Designing an antibody against a GntR-type helix-turn-helix protein

The target is a protein from Bacillota containing a GntR-type helix-turn-helix domain. The antibody site spans neighboring helices, together with nearby loops and short strands.

Target sequence: MIISINEMSEIPIYQQIRNQIVQGISDGRLSPGEQLPTVRGLAEEIGINSMTVNKAYSLLKQEGYIFADRRSGARVRKEFAVTKGLSEKSKELLQQIISEAKVSGMTKEEFFEICGKLYE

Starting antibody Fv: VH: QVQLQESGPGLVKPSETLSLTCTVSGGFTSKGRYSWVRQPPGKGLEWIGYIFARGNTSYNPSLKSRLTISVDMSKSQFSLTLSSATAADTAVYYCARFLYGGRDIESNYWGQGTLVTVSS VL: DIVMTQSPLSLPVTPGEPASISCRSSQSLEDIDGDYVLAWYLQKPGQSPQLLIYLADNRASGVPDRFSGSGSGTDFTLKISRVEAEDVGVYYCMQDFQDPHTFGQGTRLEIK

Antibody residues carry H: for the heavy chain or L: for the light chain, and target residues have no prefix. Numbering is sequential along each chain. All structures and outcomes here are computed predictions, and real binding may differ.

H:Phe98, in CDR-H3, only grazes Glu44. Is predicted binding up, down or flat after H:Phe98Trp? Flat. Tryptophan also just brushes Glu44, while H:Arg103 loses a hydrogen bond to the Arg70 backbone. The larger ring seems to add little, and the starting design remains the reference, the best design so far.

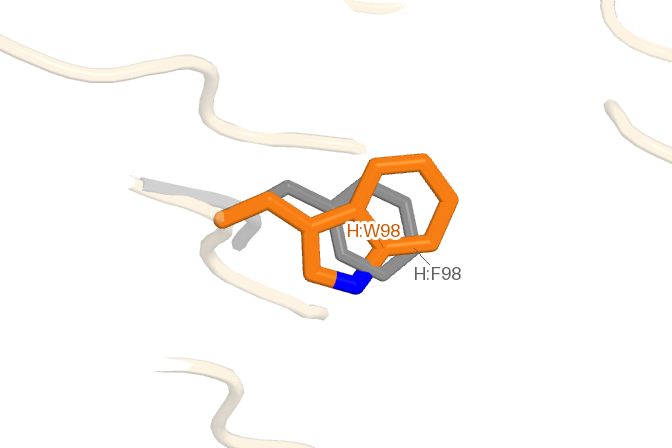
H:Phe98Trp is shown with the old side chain gray and the new one orange; target residues, blue in close-ups, are too distant to appear. In every panel, a dashed line is a polar contact in that particular model; the discussion ignores those that don't recur across predictions.

H:Tyr100 rests against Glu44 and hydrogen-bonds to it through its backbone. Is H:Tyr100His an improvement or a regression? A predicted improvement, and it becomes the reference. Histidine keeps those contacts and both touches and hydrogen-bonds to Arg40, which also gains a salt bridge with H:Glu106. The smaller polar ring probably accommodates this arginine better.

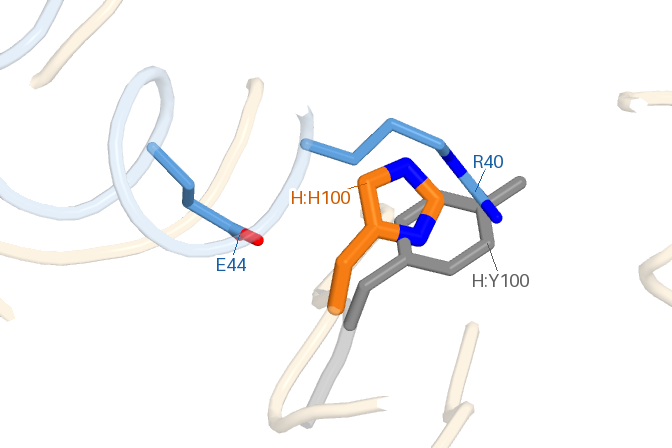
H:Tyr100His is shown with Arg40 and Glu44.

While H:Glu106 pairs with Arg40, L:Asp33 in CDR-L1 contacts Thr38 and Val39 and hydrogen-bonds to the Val39 backbone. How would the affinity of H:Glu106Gln/L:Asp33Tyr compare? It is predicted to be far lower, so the reference stays. No reliable binding arrangement emerges, leaving no contacts to interpret. Lost charge or added bulk could be responsible.

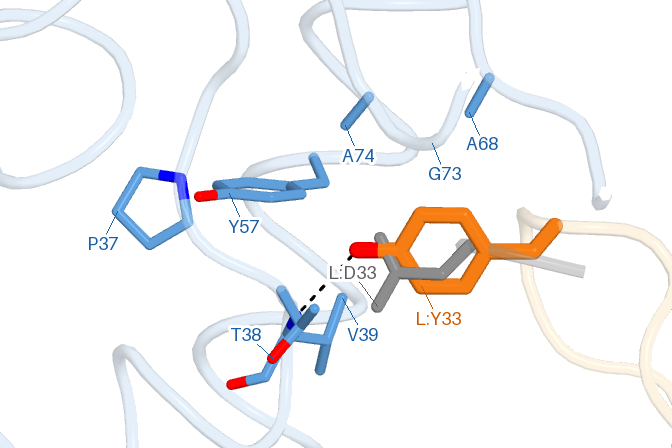
L:Asp33Tyr is shown with Thr38, Val39, Tyr57, Ala68 and Ala74.

L:Ile32 lies against Asn54, Tyr57 and Ser58, with a backbone hydrogen bond to Asn54, and H:Phe98 skims Glu44. In which direction does binding move with H:Phe98Trp/L:Ile32Ser? Upward in the prediction, and both edits are carried forward. Serine keeps the contacts and adds hydrogen bonds to Asn54 and, through its backbone, Lys61. L:Asp31 now touches Val39. Since the tryptophan alone was neutral earlier, the likely cause is a small hydroxyl side chain suiting this polar helix face.

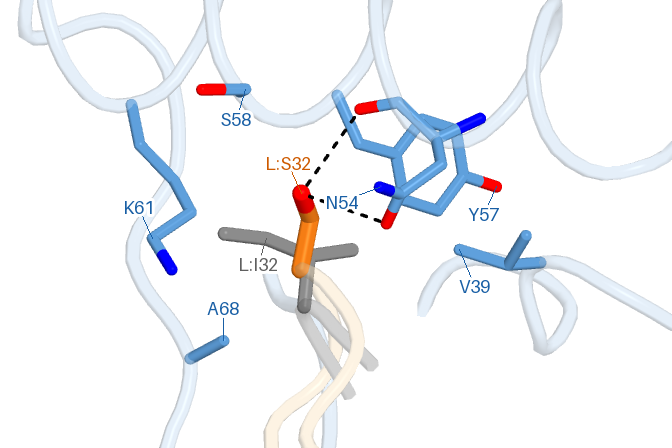
L:Ile32Ser is shown with Asn54, Tyr57, Ser58 and Lys61.

H:Phe52, in CDR-H2, covers Glu44, Gly47 and Ile48. What does H:Phe52His do to target engagement? Weaker engagement is expected, and the edit is dropped. Histidine hydrogen-bonds to the Glu44 backbone but leaves Ile48. Two salt bridges disappear, H:Arg33 with Glu44 and H:Arg54 with Glu7, and the new polar contact apparently cannot repay these losses.

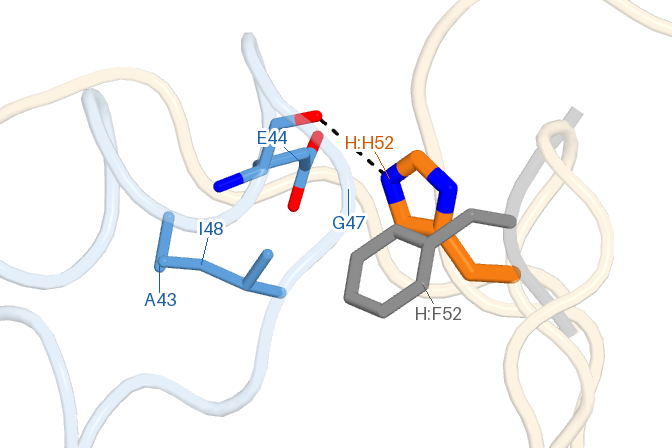
H:Phe52His is shown with Ala43, Glu44, Gly47 and Ile48.

Does H:Phe52Thr, replacing that same ring over Glu44, Gly47 and Ile48, make the association less stable? Yes, far less stable as modelled, so phenylalanine stays. Threonine reaches only Gly47, hydrogen-bonding to its backbone, and the H:Arg33 salt bridge again breaks as surrounding contacts shift. A short side chain probably cannot span this patch.

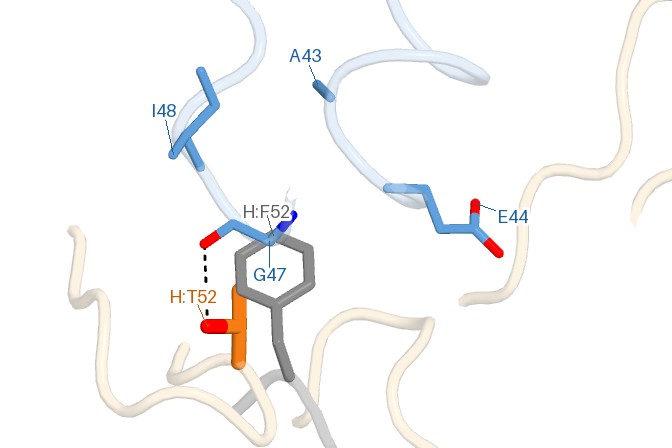
H:Phe52Thr is shown with Ala43, Glu44, Gly47 and Ile48.

L:Asp33 still contacts Thr38 and Val39, with its hydrogen bond to the Val39 backbone. Is predicted binding up, down or flat after L:Asp33Ala? Up, making this the reference. Alanine trades those contacts for Tyr57. Elsewhere, H:Arg54 gains a hydrogen bond to the Gly47 backbone and H:Glu106 loses its bridge to Arg40. A methyl group may suit this rather hydrophobic spot better than a carboxylate, which is costly to strip of water.

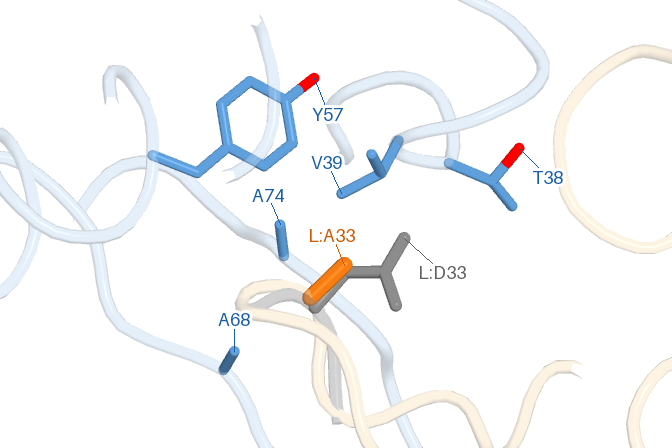
L:Asp33Ala is shown with Thr38, Val39, Tyr57, Ala68 and Ala74.

L:Val37 has no consistent contact with the target. Is L:Val37Phe an improvement or a regression? A large predicted regression, and it is not kept. The ring reaches Arg40 and L:Asp35 pairs with Arg70, but H:Arg33 and H:Phe52 lose packing against Glu44, as does L:Ser32 against Asn54. The added bulk may wedge the surfaces apart.

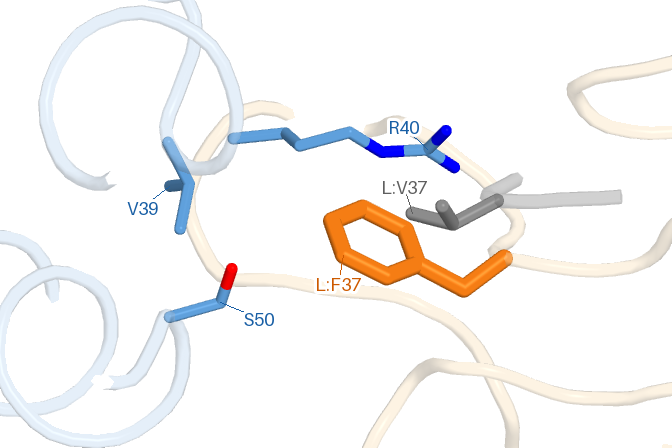
L:Val37Phe is shown with Val39, Arg40 and Ser50.

H:Gly32, in CDR-H1, shares a backbone-to-backbone hydrogen bond with Glu44, and L:Ala33 touches Tyr57. How would the affinity of H:Gly32Asn/L:Ala33Leu compare? It is computed to be much lower, and the reference stands. Asparagine loses hold of the target, while leucine touches Thr38, Val39, Tyr57, Ala68 and Ala74. The lost backbone bond or crowding by leucine could explain this, but the pair cannot be separated.

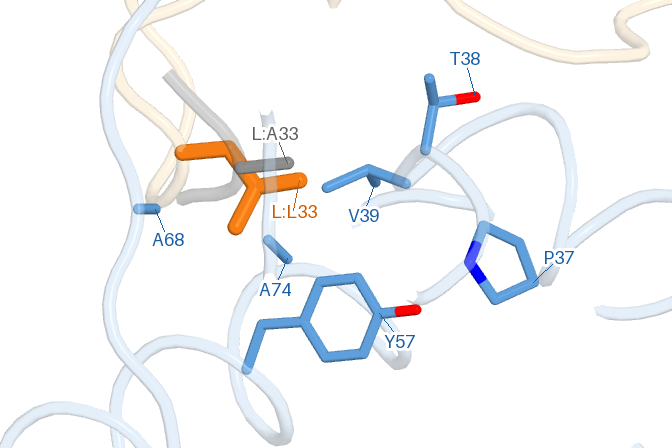
L:Ala33Leu is shown with Thr38, Val39, Tyr57, Ala68 and Ala74.

H:Arg33 forms a salt bridge with Glu44, though it lies near the like-charged Arg40. L:Glu30 grazes Arg70. Which way does binding move with H:Arg33Asp/L:Glu30Arg? Downward in the prediction, so neither edit is kept. Aspartate hardly reaches Glu44, H:Phe52 also loses that contact, and the new arginine only brushes Asp69 and Arg70. Losing the positive partner of Glu44 is a plausible cause, though it is not isolated.

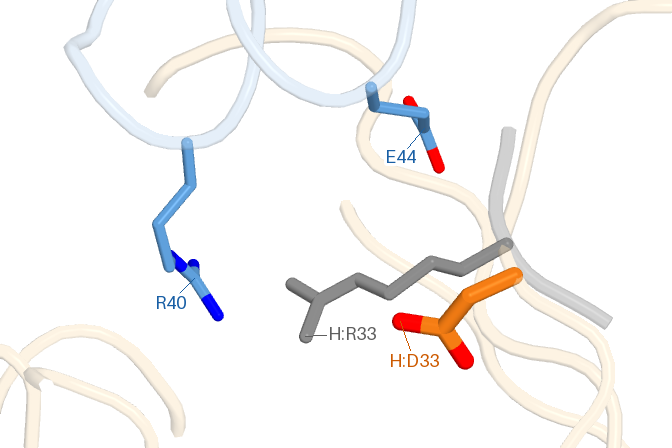
H:Arg33Asp is shown with Arg40 and Glu44.

H:Leu99 makes only glancing contact with Glu44. What does H:Leu99Val do to engagement? Little change is expected, and leucine stays. Valine is equally peripheral, which probably explains the tolerance. The H:Glu106 bridge to Arg40 returns without evident benefit.

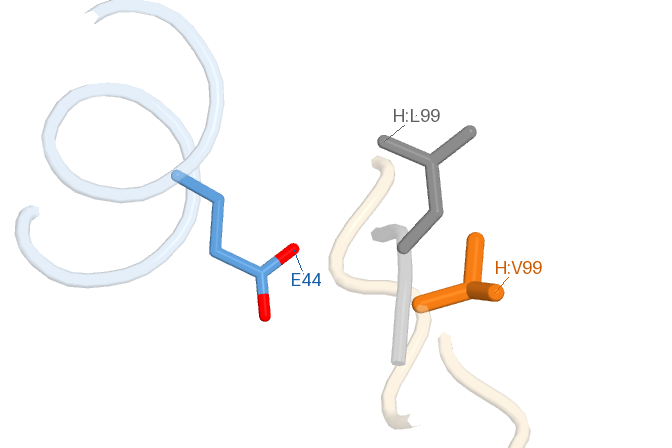
H:Leu99Val is shown with Glu44.

L:Asp96, in CDR-L3, forms a salt bridge with Arg40 while sitting near Glu44, and H:Phe52 covers Glu44, Gly47 and Ile48. Does H:Phe52Tyr/L:Asp96Gly make the association less stable? Yes, as modelled, and the reference is unchanged. Tyrosine keeps the packing and hydrogen-bonds to the Ile48 backbone, but glycine gives up Arg40, and H:Arg33 loses its bridge to Glu44. The lost charge pairs may outweigh the new bond, though neither edit can be singled out.

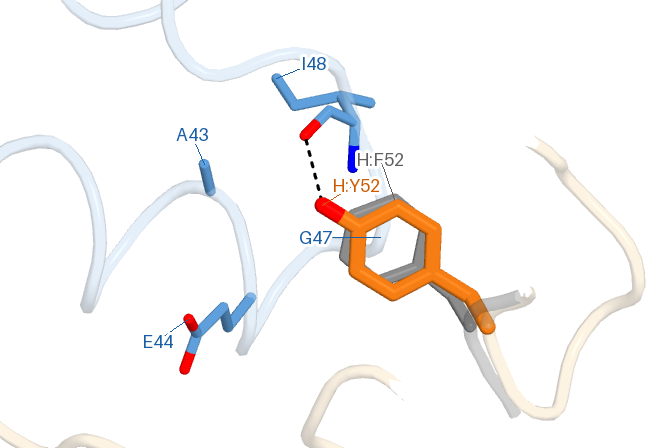
H:Phe52Tyr is shown with Ala43, Glu44, Gly47 and Ile48.

H:Gly101 makes no lasting target contact. Is predicted binding up, down or flat after H:Gly101Glu? Flat, so glycine stays. Glutamate finds no partner either, which likely makes its charge unimportant. Elsewhere, H:Glu106 regains Arg40 and H:Lys31 leaves Glu45.

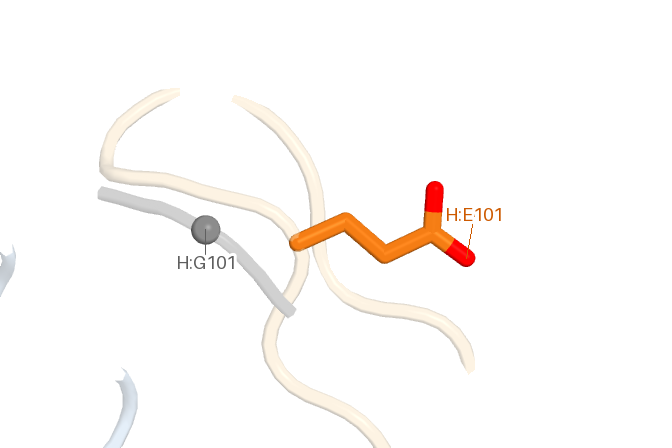
H:Gly101Glu is shown with no target residue near enough to draw.

L:Ser32 sits against Asn54, Tyr57 and Ser58, hydrogen-bonding to Asn54 and Lys61, while L:Tyr36 leans on Arg70. Is L:Ser32Leu/L:Tyr36Trp an improvement or a regression? A large predicted regression, and both edits are dropped. Tryptophan still meets Arg70, and leucine keeps the packing but only one hydrogen bond, from its backbone to Asn54. This resembles the earlier isoleucine and suggests that serine's bonds matter, although the larger ring may contribute.

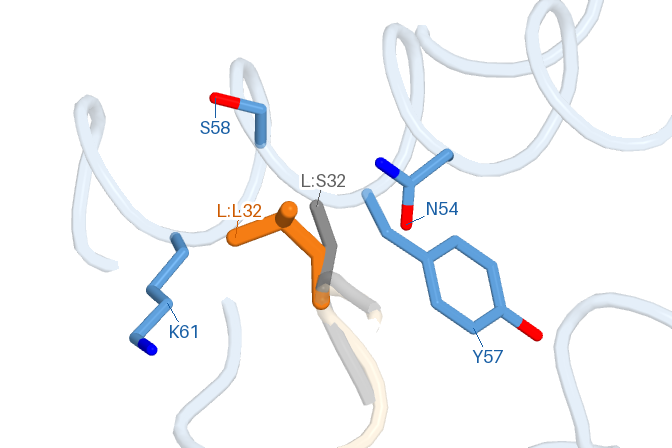
L:Ser32Leu is shown with Asn54, Tyr57, Ser58 and Lys61.

L:Asp31 rests against Val39. How would the affinity of a variant differing only by L:Asp31Gly compare? It is predicted to be far lower, so aspartate stays. Glycine leaves Val39 and just brushes Asn54. That small change hardly explains so large a drop; glycine may loosen CDR-L1.

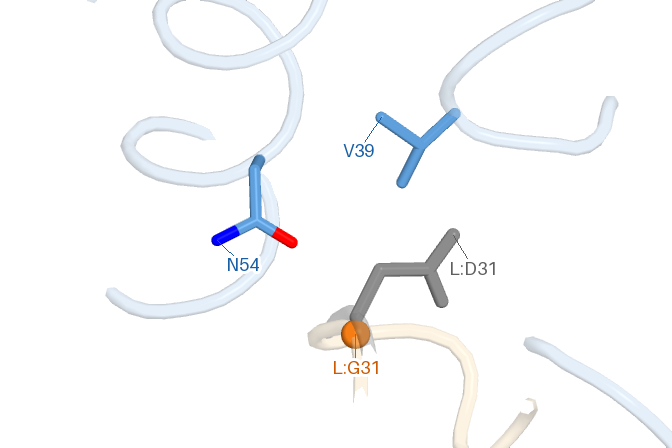
L:Asp31Gly is shown with Val39 and Asn54.

The best design overall carries H:Phe98Trp/H:Tyr100His/L:Ile32Ser/L:Asp33Ala. It is predicted to bind far better than the start, with a confidently modelled interface.

Final sequence: VH: QVQLQESGPGLVKPSETLSLTCTVSGGFTSKGRYSWVRQPPGKGLEWIGYIFARGNTSYNPSLKSRLTISVDMSKSQFSLTLSSATAADTAVYYCARWLHGGRDIESNYWGQGTLVTVSS VL: DIVMTQSPLSLPVTPGEPASISCRSSQSLEDSAGDYVLAWYLQKPGQSPQLLIYLADNRASGVPDRFSGSGSGTDFTLKISRVEAEDVGVYYCMQDFQDPHTFGQGTRLEIK

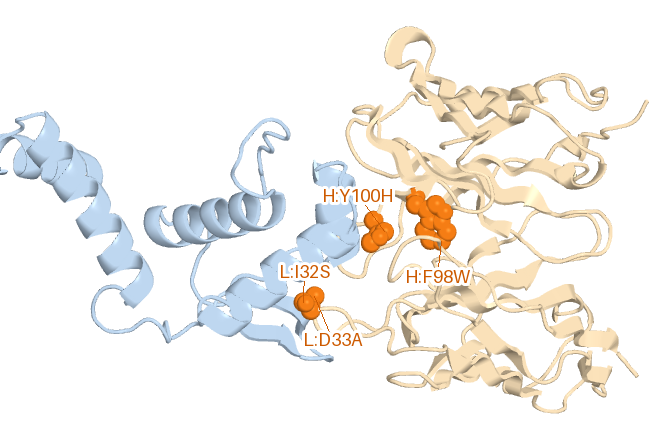
The final complex is shown with the target pale blue, the antibody pale orange and the changed side chains as orange spheres.

The predictions favor a binder that serves both Arg40 and Glu44, with a compact polar ring at H:100, a positive side chain at H:33 and probably a negative one at L:96. They favor phenylalanine at H:52 over Gly47 and Ile48, beside H:Arg54 and H:Asn56, which reach Glu7. In CDR-L1 they prefer aspartate at L:31, a small hydrogen-bonding residue at L:32 facing Asn54, and a small nonpolar one at L:33 beside Tyr57.

The substitutions tried at H:98, H:99 and H:101 appear tolerated. The predictions argue against bulk at L:37, glycine at L:31 and smaller polar residues at H:52. Less certainly, because the edits came in pairs, they also discourage large side chains at L:32 and L:33 and replacing H:Gly32. Extra contacts appear to be a poor trade when they disturb those around Glu44.